Scientist: The target is a bacterial acylphosphatase, with this sequence: MDEVARLRALVSGVVQGVGFRWFVQRHARALGLSGYVRNLSDGRVEVVAEGGRAELEALVAHLRQGPPAARVRAVDVTWEPRSADPGEPRSKGDAPGFQIC

The starting design is an 86-residue minibinder: SNESEDDIRQFLFYAFSVAVNEKRAARGLGGPMSEEEREALDAEMRRDFDQNIARYLALYRRIRRENPGADDLGIFELFKNTLLAE

In silico complex, binder last:
């Protein structure tokens, strides 16, 4: 996969208070992905990630498993192409790592 | 800040739970579990973590103090590996 892609995942279940955010950060960083994870007020966890498509798919598989104490009921993924504008240079400085918010 | 201790507790619980699962795998207990078995393990992990939280917070603070340049992933690994060695 040569193209940078982007996804948003909404994770439902027993997923807050179980270390889910750090689980996501750990795996996303190991996969070289950028983005963020945060708890939502409705009890879900939101993950936004950018990087290679294969690595993003691996992250989704991790989200479906969750950390040991989580009970993941659903992972709702929206793929958002991060299309390259062919006439516009790419910034080299937009790899901020993966953040917990 | 109000997020620091609760965030630390969640971080430590995650590292603790990974250590528990790694110990179980090393003992041949990492195979599939029924839903009842998983619920029992989760309850046991929560109780054990809560009984040791003061010790785990002190360990976390010591690891942070001894490793001031480490990021969260590095601290996670150090804490987890300390628990594995116990």
């Amino acid at each position: 996969m040569d193209e940078v892609a982007r996804l948003r995942a909404l994770v439902s279940g027993v997923v807050q208070g179980v270390g889910f955010r750090w689980f996501v950060q750990r795996h996303a960083r190991a996969l070289g992905l950028s983005g963020y994870v945060r708890n939502l007020s409705d009890g879900r966890v939101e993950v936004v990630a950018e990087g290679g498509r294969a690595e993003l798919e691996a992250l989704v598989a991790h989200l479906r498993q969750g950390p040991p104490a989580a009970r993941v009921r659903a992972v709702d993924v929206t793929w958002e192409p991060r299309s390259a504008d062919p006439g516009e240079p790419r910034s080299k400085g937009d790899a901020p790592g993966f953040q917990i918010c | 800040s109000n997020e620091s201790e609760d965030d630390i507790r969640q971080f430590l619980f995650y590292a603790f739970s990974v250590a528990v699962n790694e110990k179980r795998a090393a003992r041949g207990l990492g195979g599939p579990m029924s839903e009842e078995e998983r619920e029992a393990l989760d309850a046991e992990m929560r109780r054990d973590f809560d009984q040791n939280i003061a010790r785990y917070l002190a360990l976390y603070r010591r690891i942070r103090r001894e490793n001031p340049g480490a990021d969260d992933l590095g601290i996670f690994e150090l804490f987890k590996n300390t628990l594995l060695a116990e």

What does the site on the target look like?

Colleague: A target helix presents Arg21, Trp22, Phe23 and Arg26. Beside it lie two loops, Gly17 to Gly19 and Pro67 to Ala70, with Arg71 on the following strand. None of these binders has been made or tested, so every structure and outcome is a prediction.

Scientist: The first variant has tyrosine in place of Ser17, which sits in the binder's first helix against target Pro68. Does that leave affinity intact?

Colleague: No, predicted affinity drops, and the starting design remains the running best. No reliable bound arrangement emerges, perhaps because the rigid ring is too bulky beside that loop.

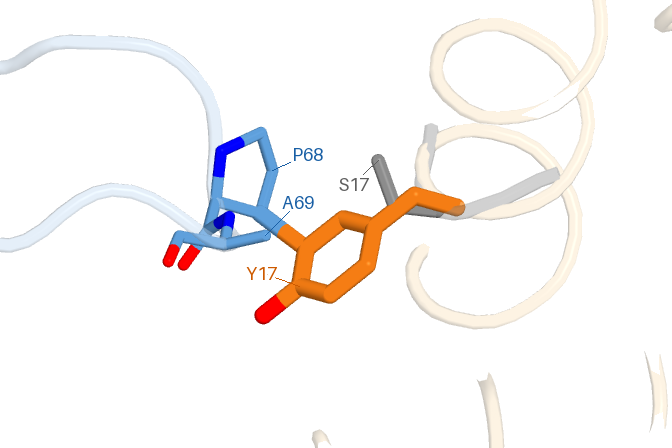
Tyrosine in place of binder Ser17 near target Pro68 and Ala69, with the old side chain gray, the new one orange and target residues blue. Here and below, any dashes link polar atoms that lie close in one sampled model; the text follows the consensus of the predictions, so the two can differ.

Scientist: Binder Phe11, in the same helix, rests on target Trp22. Is leucine in its place likely to hurt the interaction?

Colleague: No, it is predicted to help greatly, and this becomes the running best. Leucine still meets Trp22 and may fit it more comfortably, although binder Glu35 loses its salt bridge to target Arg71.

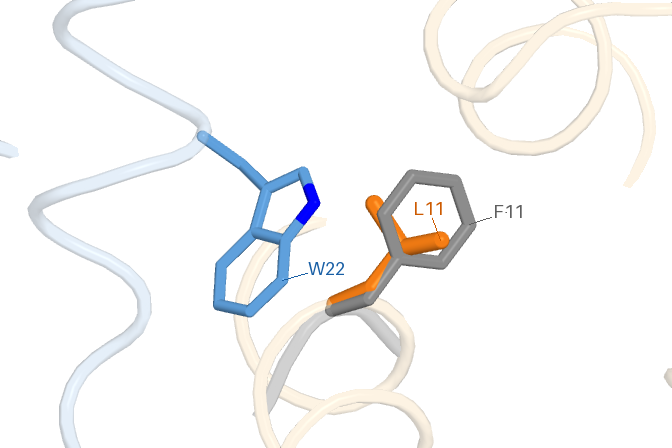
Leucine in place of binder Phe11, beside target Trp22.

Scientist: Asp42, in the binder's second helix, forms a salt bridge with target Arg71. With isoleucine there, does the binder hold on as well?

Colleague: Yes, and better, by prediction, so isoleucine is carried forward alongside Leu11. It contacts target Ala69, suggesting that nonpolar packing is worth more here than the charge pair.

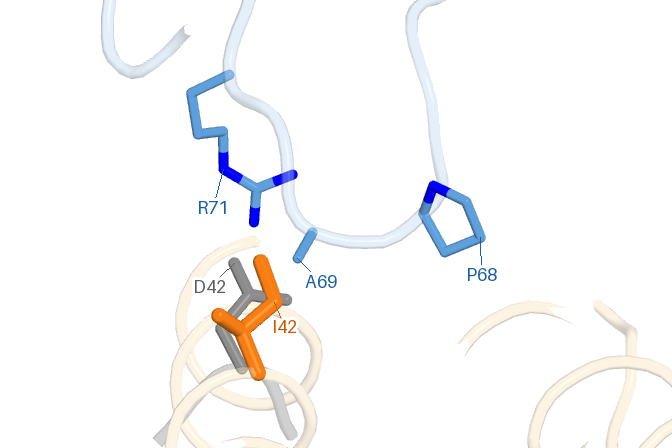
Isoleucine in place of binder Asp42, near target Pro68, Ala69 and Arg71.

Scientist: Glu3, in a binder loop, has no lasting contact with the target. Is leucine in its place favourable?

Colleague: Yes, predicted binding improves, and Leu3 joins Leu11 and Ile42 in the running best. It lies against target Trp22, probably covering more of the nonpolar ring. Binder Gln10 also gains hydrogen bonds to the target backbone at Val18 and Gly19, and binder Met45 reaches target Ala69.

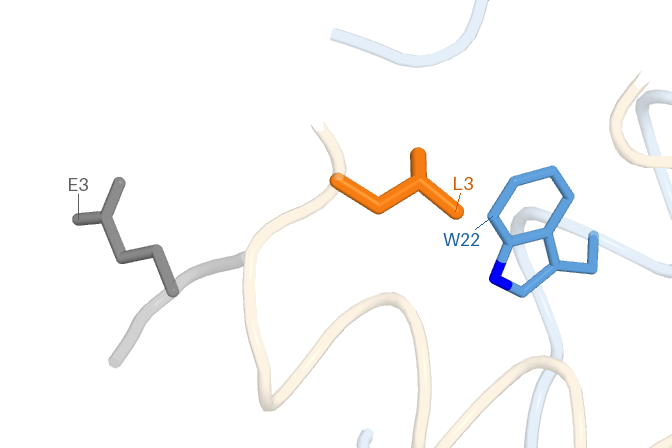
Leucine in place of binder Glu3 near target Trp22, with the old binder laid onto the new pose.

Scientist: Would tryptophan in place of binder Leu11, which touches target Trp22, be preferred over the running best?

Colleague: No, the running best is predicted to bind far better. The new ring still touches Trp22, but binder Asp7 loses its backbone hydrogen bond to that residue, and binder Gln10 loses both bonds to the target backbone. Since phenylalanine also trails leucine, aromatic bulk here probably disturbs how the helix sits.

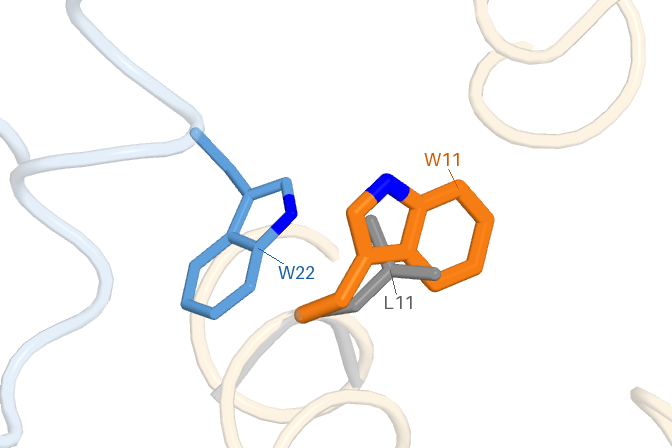
Tryptophan in place of binder Leu11, beside target Trp22.

Scientist: Tyr14, in the binder's first helix, contacts target Trp22, Phe23, Arg26, Pro67 and Pro68, and hydrogen-bonds to Arg26. Briefly, what is the effect of aspartate in its place?

Colleague: Strongly negative for predicted binding. The variant has no dependable pose, plausibly because a short, charged side chain cannot fill the ring's largely nonpolar surroundings.

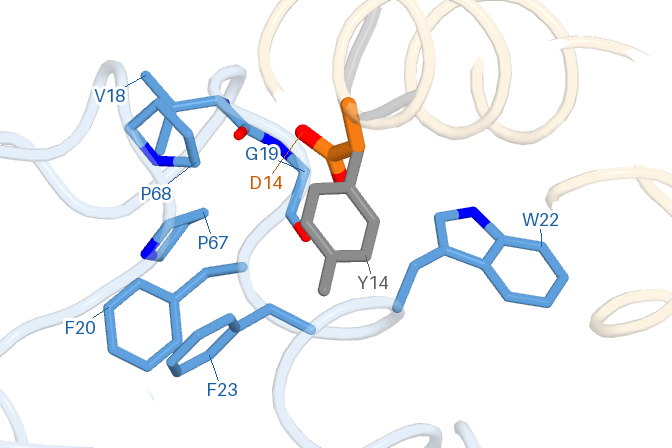
Aspartate in place of binder Tyr14, laid onto the earlier design's pose, near target Trp22, Phe23, Pro67 and Pro68.

Scientist: Arg46, in the binder's second helix, hydrogen-bonds to the backbone of target Gly17. Does lysine in its place preserve affinity?

Colleague: Yes, predicted affinity is about the same, and the running best keeps arginine. Lysine finds no steady partner, so that bond seems dispensable.

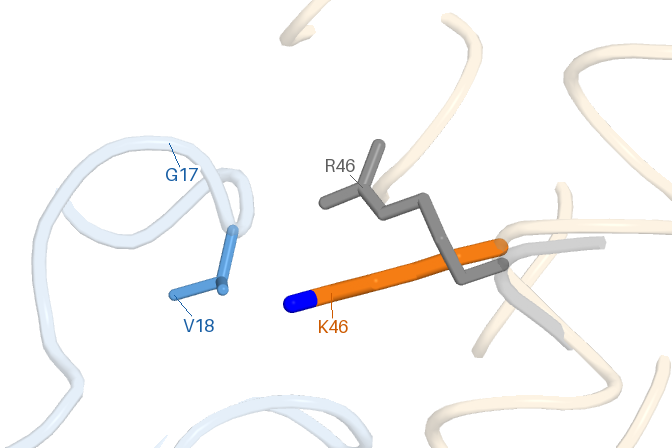
Lysine in place of binder Arg46, near target Gly17 and Val18.

Scientist: Is phenylalanine in place of binder Leu3, which leans on target Trp22, likely to hurt?

Colleague: No, the predicted interaction stays about level, and leucine remains. Phenylalanine touches target Trp22 and Ile100, while binder Gln10 loses its bond to target Val18. Either hydrophobic side chain appears adequate.

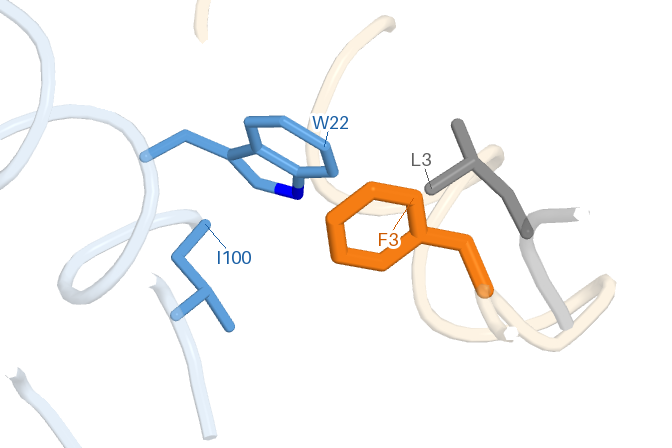
Phenylalanine in place of binder Leu3, near target Trp22 and Ile100.

Scientist: Binder Ile42 sits against target Ala69. With tyrosine there, does the binder hold on as well?

Colleague: No, it is predicted to hold less well. Tyrosine touches target Pro68 and Ala69 and hydrogen-bonds to the Pro68 backbone. However, binder Met45 loses contact with Ala69, and binder Glu39 loses its salt bridge to target Arg71. The ring may crowd out its neighbours.

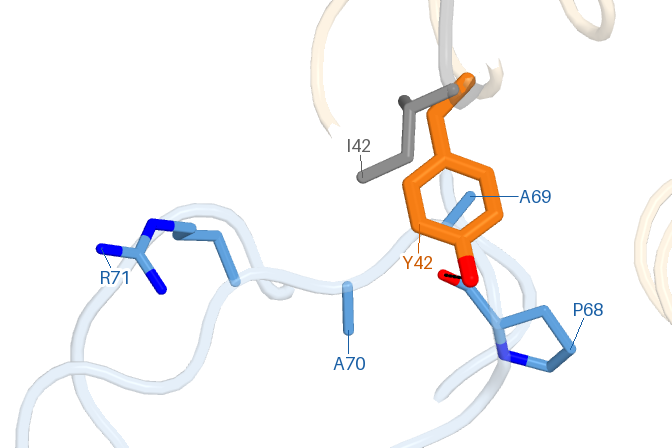
Tyrosine in place of binder Ile42, beside target Pro68 through Arg71.

Scientist: Arg38, in the binder's second helix, hydrogen-bonds to the backbone of target Ala70. Is valine a favourable replacement?

Colleague: It is neutral in the predictions and is not carried forward. Valine rests against target Arg71, which may offset the lost bond.

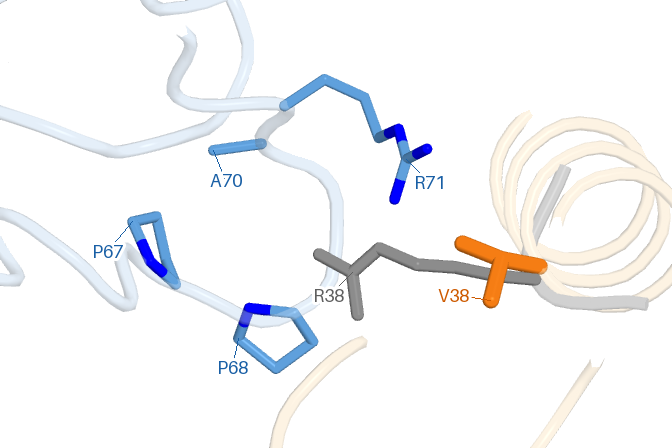
Valine in place of binder Arg38, near target Ala70 and Arg71.

Scientist: Phenylalanine in place of binder Tyr14 keeps the ring that lies among target Trp22, Phe23 and the prolines, but removes the hydroxyl. Would it be preferred?

Colleague: No, the running best is expected to bind far better. Most ring contacts survive, but the hydrogen bond to target Arg26 disappears, as do those from binder Asp7 and Gln10. Binder Lys80 also ends up near the like-charged Arg26. The hydroxyl probably helps position the whole interface.

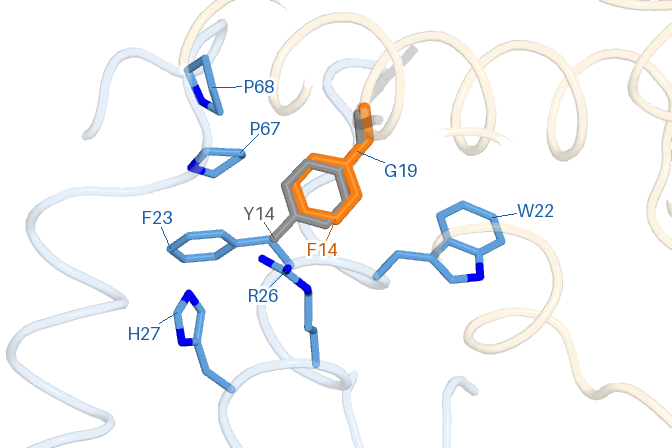
Phenylalanine in place of binder Tyr14, among target Trp22, Phe23, Arg26 and Pro67.

Scientist: And in brief, what is the effect of valine in place of binder Tyr14, amid those same target residues?

Colleague: Strongly negative for modelled binding, with no trustworthy pose. Valine is nonpolar, but presumably lacks both the reach and the hydrogen bond this position needs.

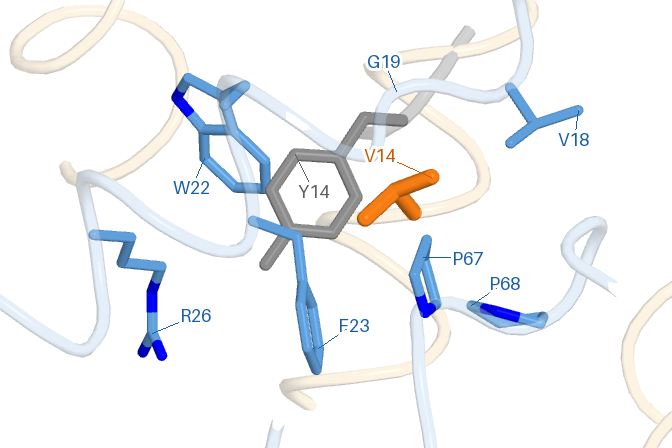
Valine in place of binder Tyr14, near target Trp22, Phe23, Arg26 and Pro67.

Scientist: In the running best, Glu35 on the binder's second helix pairs with target Arg71. Does tryptophan in its place leave affinity intact?

Colleague: Yes, computed affinity is much the same, and glutamate stays. Tryptophan makes no persistent target contact, and binder Gln10 loses its bond to target Val18. Neither that bond nor the salt bridge seems essential.

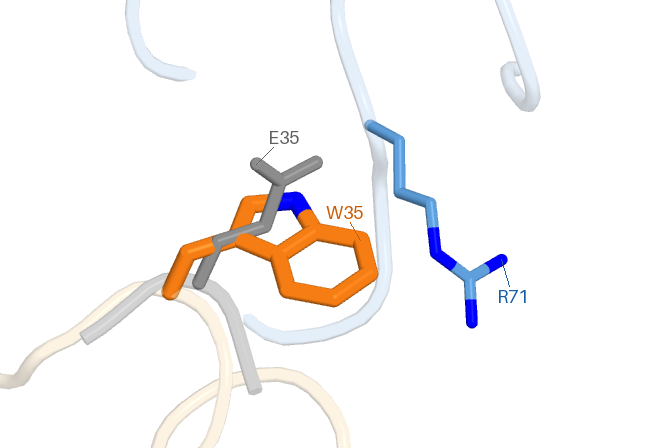
Tryptophan in place of binder Glu35, near target Arg71.

Scientist: Gln10, in the binder's first helix, touches target Gly17 and bonds to the target backbone at Val18 and Gly19. Is aspartate there likely to hurt?

Colleague: No, predicted binding is about unchanged, so glutamine stays. Aspartate keeps those contacts, touches target Trp22 and forms a salt bridge with target Arg21. The cost of stripping water from its charge may cancel the gain.

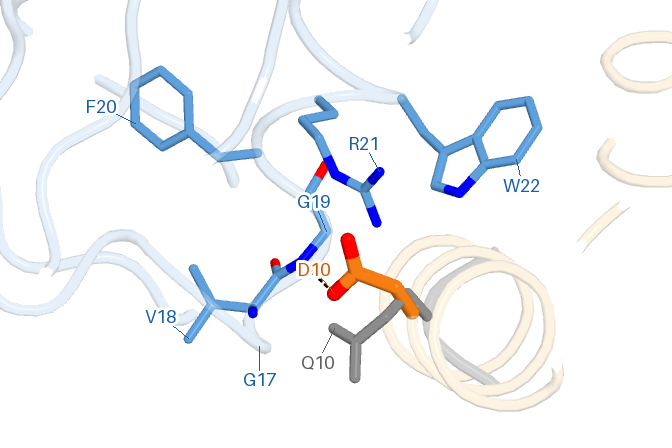
Aspartate in place of binder Gln10, beside target Gly17 through Trp22.

Scientist: With glutamate in place of binder Arg38, the partner of target Ala70's backbone, does the binder hold on as well?

Colleague: Yes, about as well by prediction, and the running best stands. Glutamate forms a salt bridge with target Arg71. Positive, negative and nonpolar side chains fare alike here, suggesting a tolerant position.

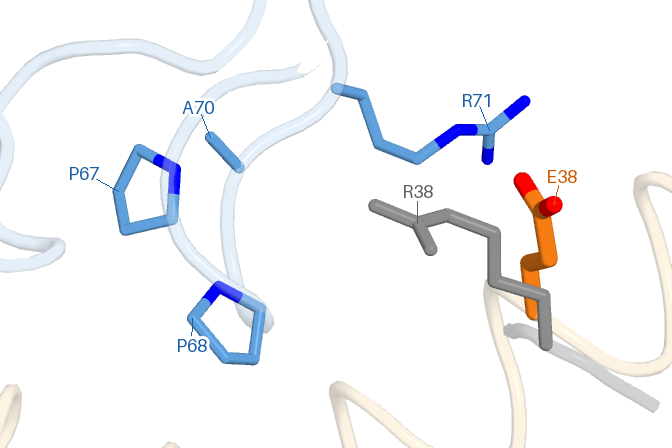
Glutamate in place of binder Arg38, near target Ala70 and Arg71.

Scientist: Is glutamine in place of binder Ser17, which touches target Pro68, favourable?

Colleague: It is predicted to be neutral, so serine stays. Glutamine touches target Pro68 and Ala69 and hydrogen-bonds to the target backbone at Val18 and Ala69. The binder's own Tyr14 and Val18 lose contact with Pro68, so gains and losses may balance. Its flexibility may let it fit where tyrosine does not.

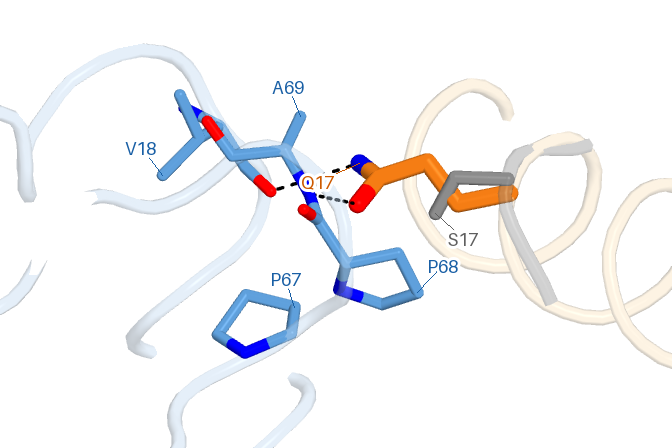
Glutamine in place of binder Ser17, near target Val18, Pro68 and Ala69.

Scientist: Which design ranks best overall?

Colleague: The one with leucine in place of both Glu3 and Phe11, and isoleucine in place of Asp42. It is predicted to bind far better than the start, with a confidently modelled interface. Its sequence is: SNLSEDDIRQLLFYAFSVAVNEKRAARGLGGPMSEEEREALIAEMRRDFDQNIARYLALYRRIRRENPGADDLGIFELFKNTLLAE

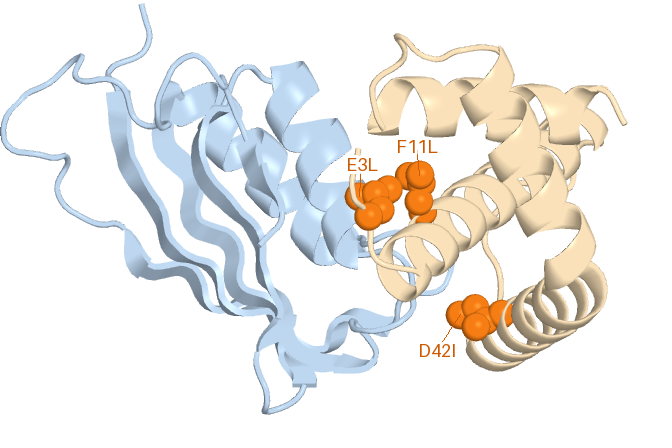
The whole final complex, with the target pale blue, the binder pale orange and side chains that differ from the start as orange spheres.

Scientist: So what does this target want from a binder?

Colleague: The predictions favour tyrosine at binder position 14, with its ring among target Trp22, Phe23 and the prolines, and a hydrogen bond to target Arg26. They favour nonpolar cover for Trp22, from leucine at binder position 11 and leucine or phenylalanine at 3, plus isoleucine at 42 against target Ala69. At binder position 10, glutamine and aspartate both suit the target's loop backbone.

Binder positions 35, 38 and 46 tolerate the replacements tried, and extra contacts alone do not ensure better predicted binding. What to avoid in the binder is aromatic bulk at 11, 17 and 42, and losing Tyr14's ring or even just its hydroxyl.